# Fitting a helical minibinder to a DUF302 protein

A protein surface that mixes aliphatic side chains with polar groups poses a double problem. Covering the hydrocarbon releases water favorably, but a polar group buried along with it needs a new hydrogen-bonding partner. The site considered here, on a DUF302 domain-containing protein from Actinomycetes, spread such a mixture across helices, strands and loops. Its partner was a three-helix minibinder of 82 residues.

Target sequence: MSYDRTVRLAVTDFDAATAAVRQALADQGFGSLTEIDVQATLKAKLGHDMEDYLILGACNPPLAHQALEADRSIGLLLPCNVVVRRDGDHTLVQALDPDTMVTLTGLDVLKPVADEATVRLDAALSALAAT

Starting binder: SALLARHQAEMRRIFEFFAEKIREAKKKGRERARVVLEVAKEPIQTQAIGAMAEVPPDEARRLYNLMKELTRRAQEIFESNN

A model of the two together, with the target as the first chain:
């Protein structure tokens, strides 16, 4: 049922987990273009309490460029979001399957971009799971 | 404010894109449409919550309510028989 890729990390320090995620993504050529601290924003603006929940907008510039050349509207799906959130005594790292960009657009020219993103993303997630 | 209106317009644009993708996916089957629906919720949420950080609390609440409404509408499109 799920079309996302998920890794569960033993939770000891959420800030340490997020730093590890940023490093694993960076090692695979993904920088964080945007960061949304969902927990802090909902607390500050609405007074709502929730678990630690961070969204990283991960971008590999060459892959993003290739995708935008195929269809400028793909920007609605970029950057590739990676969710880092607490779930009980674990931290979950969740990324959407990059093949979703092909599925949603129907543009087969995006398949090589989606495949390369998948390889790099899986490498990052595997590195996180080994720690 | 003008910033609030801009954020609302961007949220609606994102919703319309995914509303179309949900309708297209339904032609291929309910399970595919369900996946597209679940995928669509993330960009709507991300745009809304990112925008909330840029505006005062009263405007942030309006963006949050719009996020909930657009999510509900996407669910309704998925569940409709059309």
């Amino acid at each position: 049922m799920s079309y996302d890729r998920t890794v569960r990390l033993a939770v000891t320090d959420f800030d340490a987990a997020t730093a590890a995620v940023r490093q694993a993504l960076a090692d695979q050529g993904f920088g964080s273009l945007t960061e949304i601290d969902v927990q802090a924003t909902l607390k500050a603006k609405l007074g709502h309490d929730m678990e630690d929940y961070l969204i990283l907008g991960a971008c590999n510039p060459p892959l993003a460029h290739q995708a935008l050349e195929a269809d400028r509207s793909i920007g609605l799906l970029l950057p590739c979001n990676v969710v880092v959130r607490r779930d009980g005594d674990h931290t979950l790292v969740q990324a959407l399957d990059p093949d979703t960009m092909v599925t949603l657009t129907g543009l087969d020219v995006l398949k090589p971009v989606a495949d390369e993103a998948t390889v790099r993303l899986d490498a990052a997630l595997s590195a996180l799971a080994a720690t | 404010s003008a910033l609030l209106a801009r954020h609302q317009a961007e949220m609606r644009r994102i919703f319309e894109f995914f509303a179309e993708k949900i309708r297209e996916a339904k032609k291929k089957g309910r399970e595919r449409a369900r996946v597209v629906l679940e995928v669509a919720k993330e960009p709507i949420q991300t745009q809304a919550i990112g925008a909330m950080a840029e505006v005062p609390p009263d405007e942030a609440r309006r963006l949050y309510n719009l996020m909930k409404e657009l999510t509900r509408r996407a669910q309704e499109i998925f569940e409709s028989n059309n």

All structures and binding outcomes described here were computed, not measured. Each step was made from, and compared with, the best design up to that point, called the baseline. Mutations always refer to the binder.

## Step 1: I14M and A60D

Together, I14M and A60D were predicted to bind far worse than the starting design. Binder Ile14, in helix 1, had grazed target Leu76, and Ala60, in helix 3, had rested against target Lys45. The variant could not be placed reliably on the target, so its contacts were unknown and neither mutation could be singled out. Both were dropped.

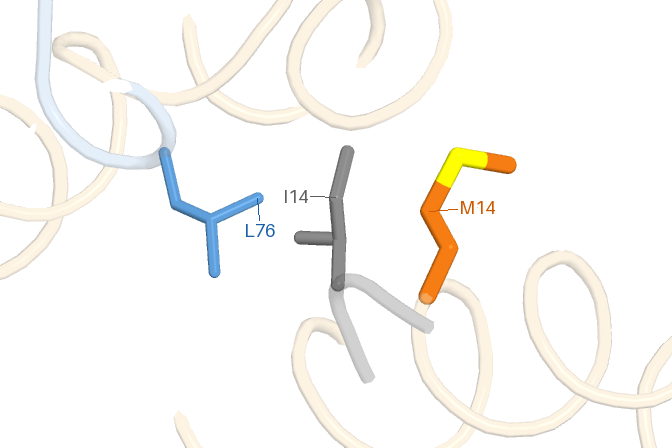
I14M is shown near target Leu76, with the variant laid onto the earlier design's pose, the old side chain gray, the new one orange and the target blue. Dashes in these pictures mark polar contacts in a single prediction; some don't hold up in repeat predictions, and the text doesn't count them.

## Step 2: T46Y

T46Y was predicted to be advantageous and became the baseline. From helix 2, the binder's threonine had scarcely reached the target's strand residues Ile36, Ile55 and Asn81. Tyrosine lay against all of them, suggesting that its broad ring covered surface the shorter side chain had left open.

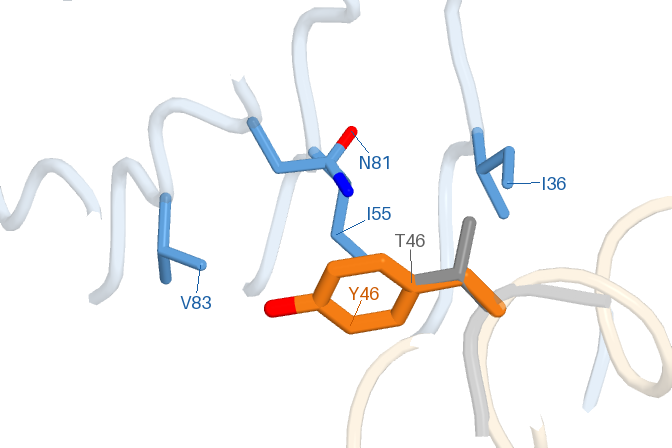
T46Y is shown with target Ile36, Ile55, Asn81 and Val83.

## Step 3: Y46Q and M52V

The pair Y46Q and M52V was expected to hurt badly and was not kept. Binder Gln46 still touched target Ile36 and hydrogen-bonded to target Asn81, but lost target Ile55. Further along helix 2, Met52 had reached target Leu42 and Leu46, whereas valine met target Lys45 instead. Binder Ile49 picked up target Leu42, but the hydrophobic cover lost at either mutated position may have mattered more.

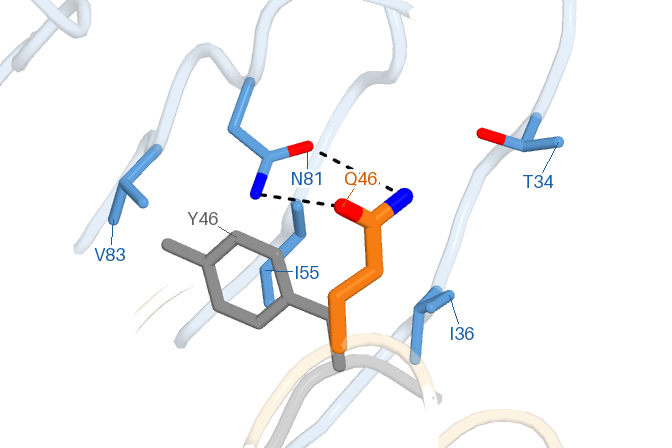
Y46Q is shown with target Thr34, Ile36, Ile55, Asn81 and Val83.

## Step 4: Y46F and I49L

Y46F with I49L was predicted to be severely damaging, so the T46Y design remained the baseline. Binder Phe46 kept the tyrosine's partners and added target Thr34. A turn away, leucine preserved the contacts of binder Ile49 with target Ile36 and Val38, but not with Thr41. The missing hydroxyl or the shifted branch point could have been responsible, though such modest contact changes did not explain the size of the penalty.

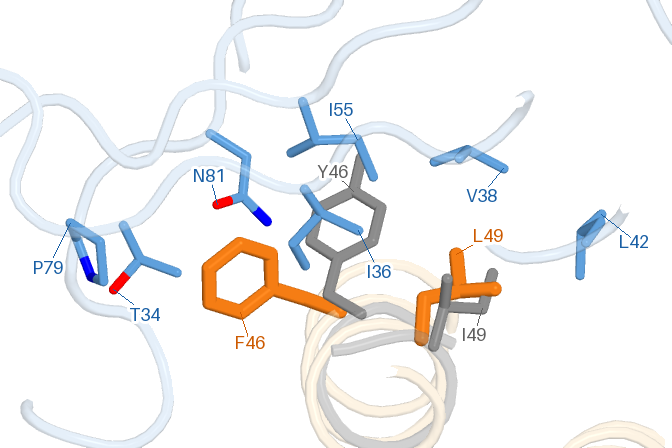
Y46F and I49L are shown among target Thr34, Ile36, Val38, Leu42, Ile55, Pro79 and Asn81.

## Step 5: P43K and Y46T

With P43K and Y46T, the design was predicted to bind better, and it became the baseline. Binder Pro43, within helix 2, had only brushed target Leu76. Lysine lay along target Leu77 and hydrogen-bonded to the target backbone at Leu77 and Pro79, a natural role for a hydrocarbon stem tipped with an ammonium group. Binder Thr46 gave up the ring's packing but hydrogen-bonded to target Asn81, while binder Val39 lost target Tyr3.

Because Y46T restored the original residue, this variant differed from the start by P43K alone, which isolated that mutation's benefit. Removing a proline from the helix may have contributed alongside the new bonds.

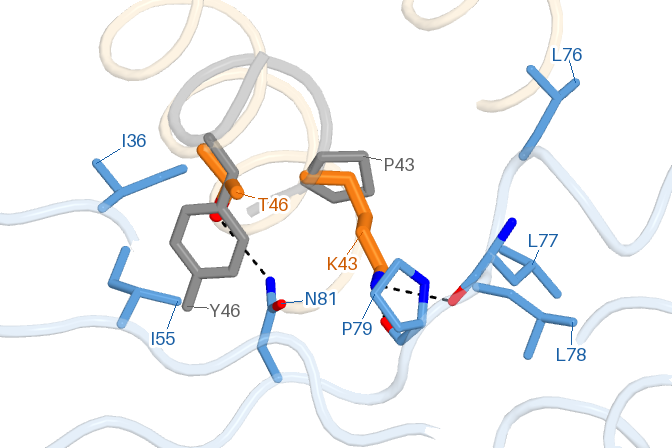
P43K and Y46T are shown with target Ile36, Ile55, Leu76, Leu77, Leu78, Pro79 and Asn81.

## Step 6: E38V and P57V

E38V and P57V were predicted to be tolerated, and the baseline stood. Binder position 38, in helix 2, touched target Tyr3 before and after, just as position 57, in helix 3, stayed against target Lys45. Valine apparently served equally well at both, and an added contact between binder Thr46 and target Ile55 brought no evident gain.

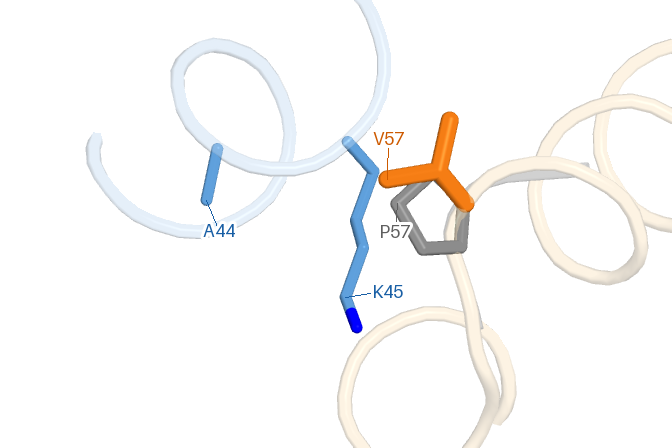
P57V is shown beside target Ala44 and Lys45.

## Step 7: I49Y

Predicted binding was essentially unchanged by I49Y, which was not adopted. The binder's isoleucine had spanned target Ile36, Val38 and Thr41, while tyrosine covered target Val38 and Leu42. One set of largely nonpolar contacts seems to have been traded for another of similar worth.

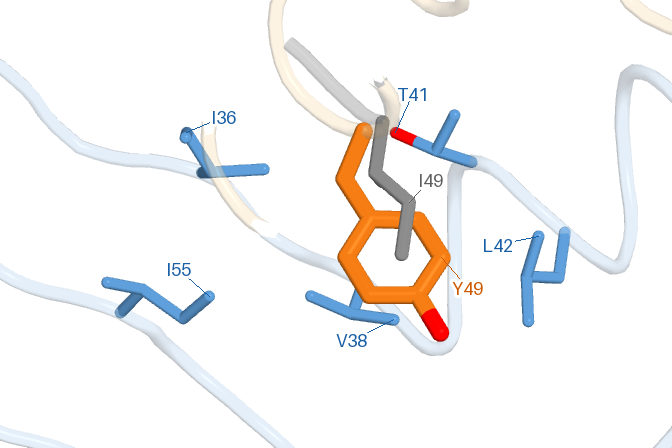
I49Y is shown with target Ile36, Val38, Thr41, Leu42 and Ile55.

## Step 8: V35A and V36T

The helix 2 mutations V35A and V36T were expected neither to help nor to hurt, and both valines stayed. Alanine lost the hold of binder Val35 on target Met1, while threonine, close to valine in shape, remained against target Leu104. Elsewhere, binder Thr46 gained target Ile55, and binder Val39 and Pro57 left target Leu104 and Lys45, respectively. The contact with the target's N-terminus was probably worth little.

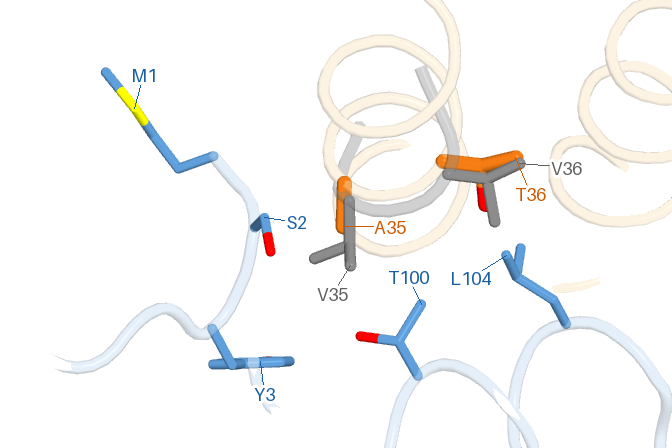
V35A and V36T are shown with target Met1, Ser2, Tyr3, Thr100 and Leu104.

## Step 9: R61W

R61W was predicted to be neutral and was set aside. In helix 3, arginine and tryptophan each leaned on target Leu46, suggesting that the arginine's aliphatic stem already supplied enough nonpolar surface. Binder Val35 gained target Tyr3, while binder Val39 and Pro57 again parted from target Leu104 and Lys45.

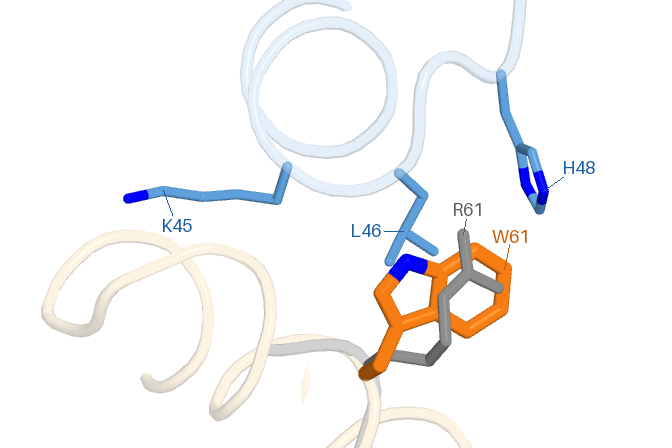
R61W is shown near target Lys45, Leu46 and His48.

## Step 10: K21E and R34K

The variant carrying K21E and R34K was predicted to bind worse and was discarded. Binder Lys21, in helix 1, had lain against target Leu104, which glutamate hardly reached. In helix 2, Arg34 had lacked a lasting partner and its replacement only skimmed target Met1, a residue that binder Val35 now lost. Glutamate's shorter stem and nearby charge may have suited a leucine neighbor poorly, but the mutations were not tested separately.

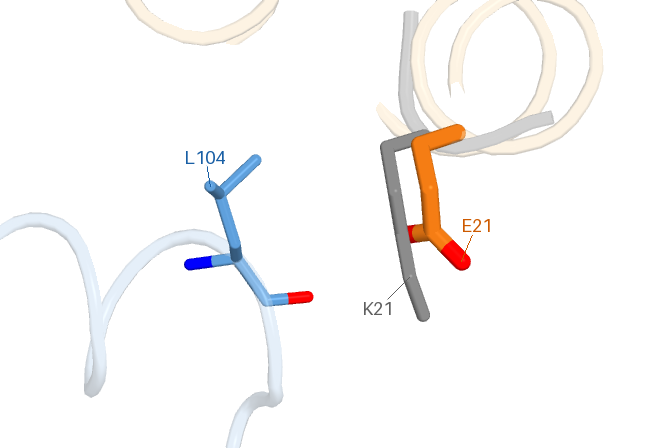
K21E is shown beside target Leu104.

## Step 11: I14L and F17A

I14L and F17A together were expected to help, and both entered the baseline. Binder Leu14 stayed at the fringe of target Leu76, and Ala17 touched that leucine as phenylalanine had. The larger changes involved their neighbors in helix 1. Binder Phe18 switched from target Leu77 to Leu76, and binder Lys21 gained both contact with target Leu76 and a hydrogen bond to target Ser73. In helix 2, Val39 lost target Leu104.

Removing the bulky ring plausibly let helix 1 settle more snugly around the target leucine, although the credit belonged to the pair.

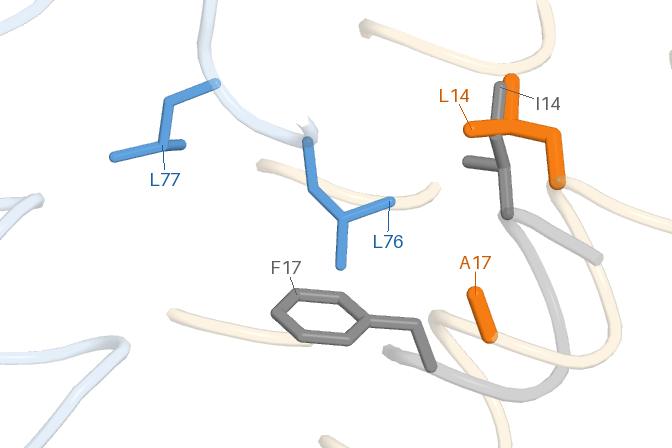
I14L and F17A are shown with target Leu76 and Leu77.

## Step 12: K43N and P57S

Combining K43N with P57S was predicted to be damaging, and neither was retained. Binder Asn43 lost the lysine's bonds to the target backbone and made only glancing contact with target Leu76, perhaps for lack of reach. Binder Lys21 also let go of target Ser73 and Leu76, and binder Thr46 lost its bond to target Asn81. Binder Ser57 stayed against target Lys45 and added a hydrogen bond to its backbone, apparently without making up the difference.

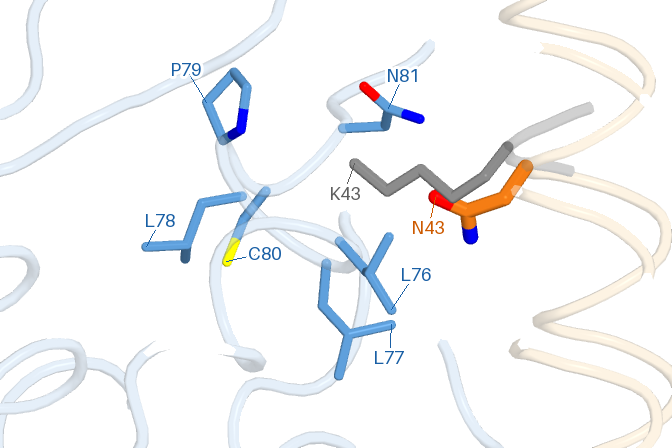
K43N is shown along the target segment from Leu76 to Asn81.

## Step 13: L14I and K43P

The reversions L14I and K43P were predicted to make binding far worse, leaving the baseline in place. Binder Ile14 had no persistent partner, and Pro43, which cannot donate a hydrogen bond, merely grazed target Leu76. Binder Lys21 lost target Ser73 and Leu76, although binder Phe18 and Tyr64 gained target Leu77 and Leu42, respectively. Ala17 was still present, so that alanine alone did not appear to sustain the arrangement of helix 1.

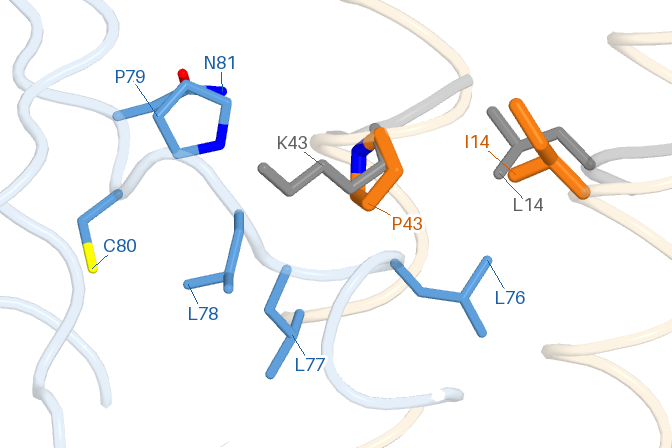
L14I and K43P are shown with target residues Leu76 through Asn81.

## Step 14: K43E

On its own, K43E was expected to hurt, and lysine was kept. Glutamate sat loosely near target Leu76, Leu77 and Asn81 without bonding to the backbone, and binder Thr46 lost its hydrogen bond to target Asn81. A carboxylate cannot donate to backbone carbonyls, so this single mutation supported the inference that the segment favored a donor with enough reach.

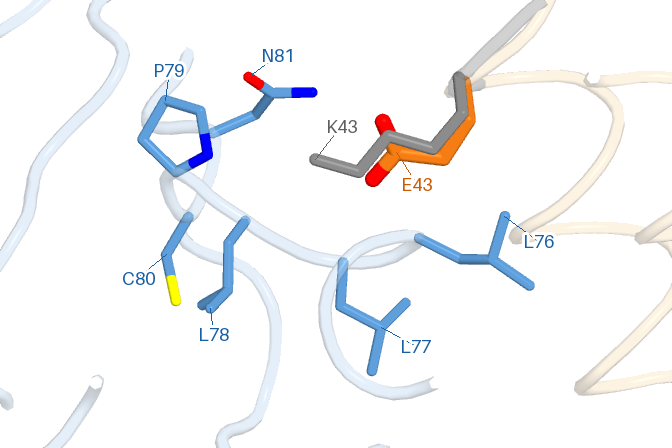
K43E is shown beside target Leu76, Leu77, Leu78, Pro79, Cys80 and Asn81.

## Step 15: V55L

V55L was predicted to bind about as well as the baseline and was not carried forward. This binder residue, in the loop between helices 2 and 3, kept its backbone hydrogen bond to target Lys45. A main-chain interaction would be expected to depend little on which aliphatic side chain was attached.

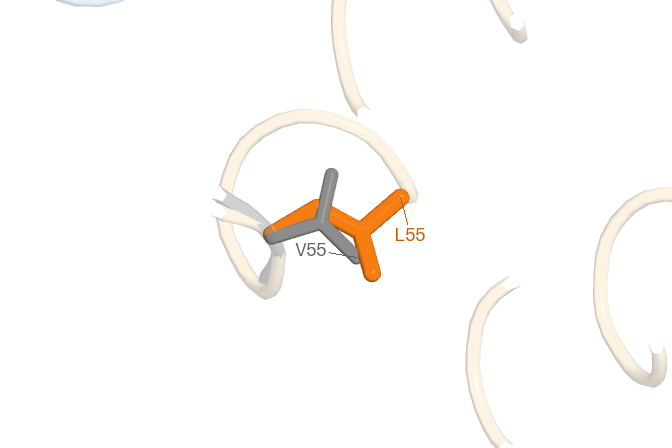
V55L is shown with no target residue close enough to be drawn.

## Step 16: G50A and I77T

G50A and I77T made no appreciable difference to predicted binding, and the baseline was unchanged. In helix 2, the alanine's methyl group firmed up a marginal contact with target Ile36. Binder position 77, in helix 3, had no regular target partner as either residue. The added packing was presumably too small to matter, or was offset by the other mutation.

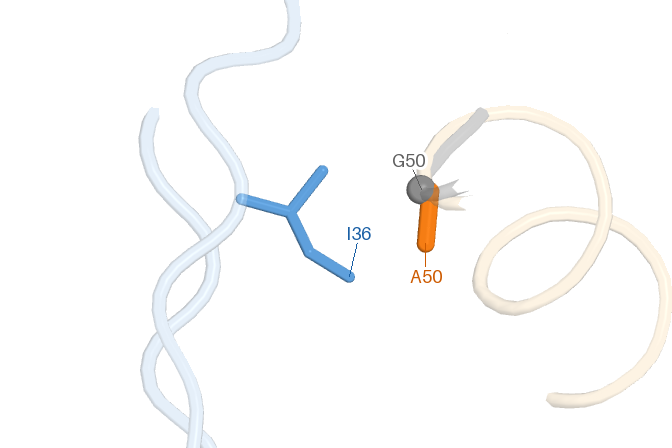
G50A is shown next to target Ile36.

## The resulting design

The best design of the series was that of step 11. It differed from the start by I14L, F17A and P43K, was predicted to bind far better, and had a confidently modelled interface.

Final binder: SALLARHQAEMRRLFEAFAEKIREAKKKGRERARVVLEVAKEKIQTQAIGAMAEVPPDEARRLYNLMKELTRRAQEIFESNN

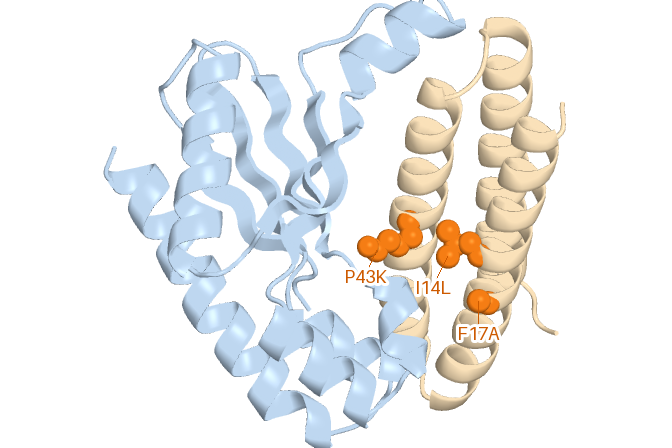
The final complex is shown with the target pale blue, the binder pale orange and the side chains that differ from the start as orange spheres.

## What the target asked of a binder

The predictions most clearly favored lysine at binder position 43, a long donor that could lie on target Leu77 and reach the backbone there and at Pro79. Every variant that replaced it, with glutamate, asparagine or proline, fared worse. In helix 1 they favored Leu14 paired with a small Ala17, with binder Phe18 and Lys21 gathered around target Leu76 and the lysine bonded to target Ser73.

At binder position 46, tyrosine was preferred while Pro43 was present, but threonine bonded to target Asn81 served alongside Lys43. Tyrosine and that lysine were never tried together. Much of the remaining modelled interface was nonpolar: binder Ile49 covered target Ile36, Val38 and Thr41, while binder Met52, Arg61 and Tyr64 surrounded target Leu46. Larger side chains at binder positions 49, 55 and 61 brought no predicted gain.

The predictions also argued against I14M with A60D, Y46Q with M52V, Y46F with I49L, and K21E with R34K, though only as pairs. Overall, they favored keeping the hydrophobic cover intact while giving the target's exposed backbone a well-placed hydrogen-bond donor.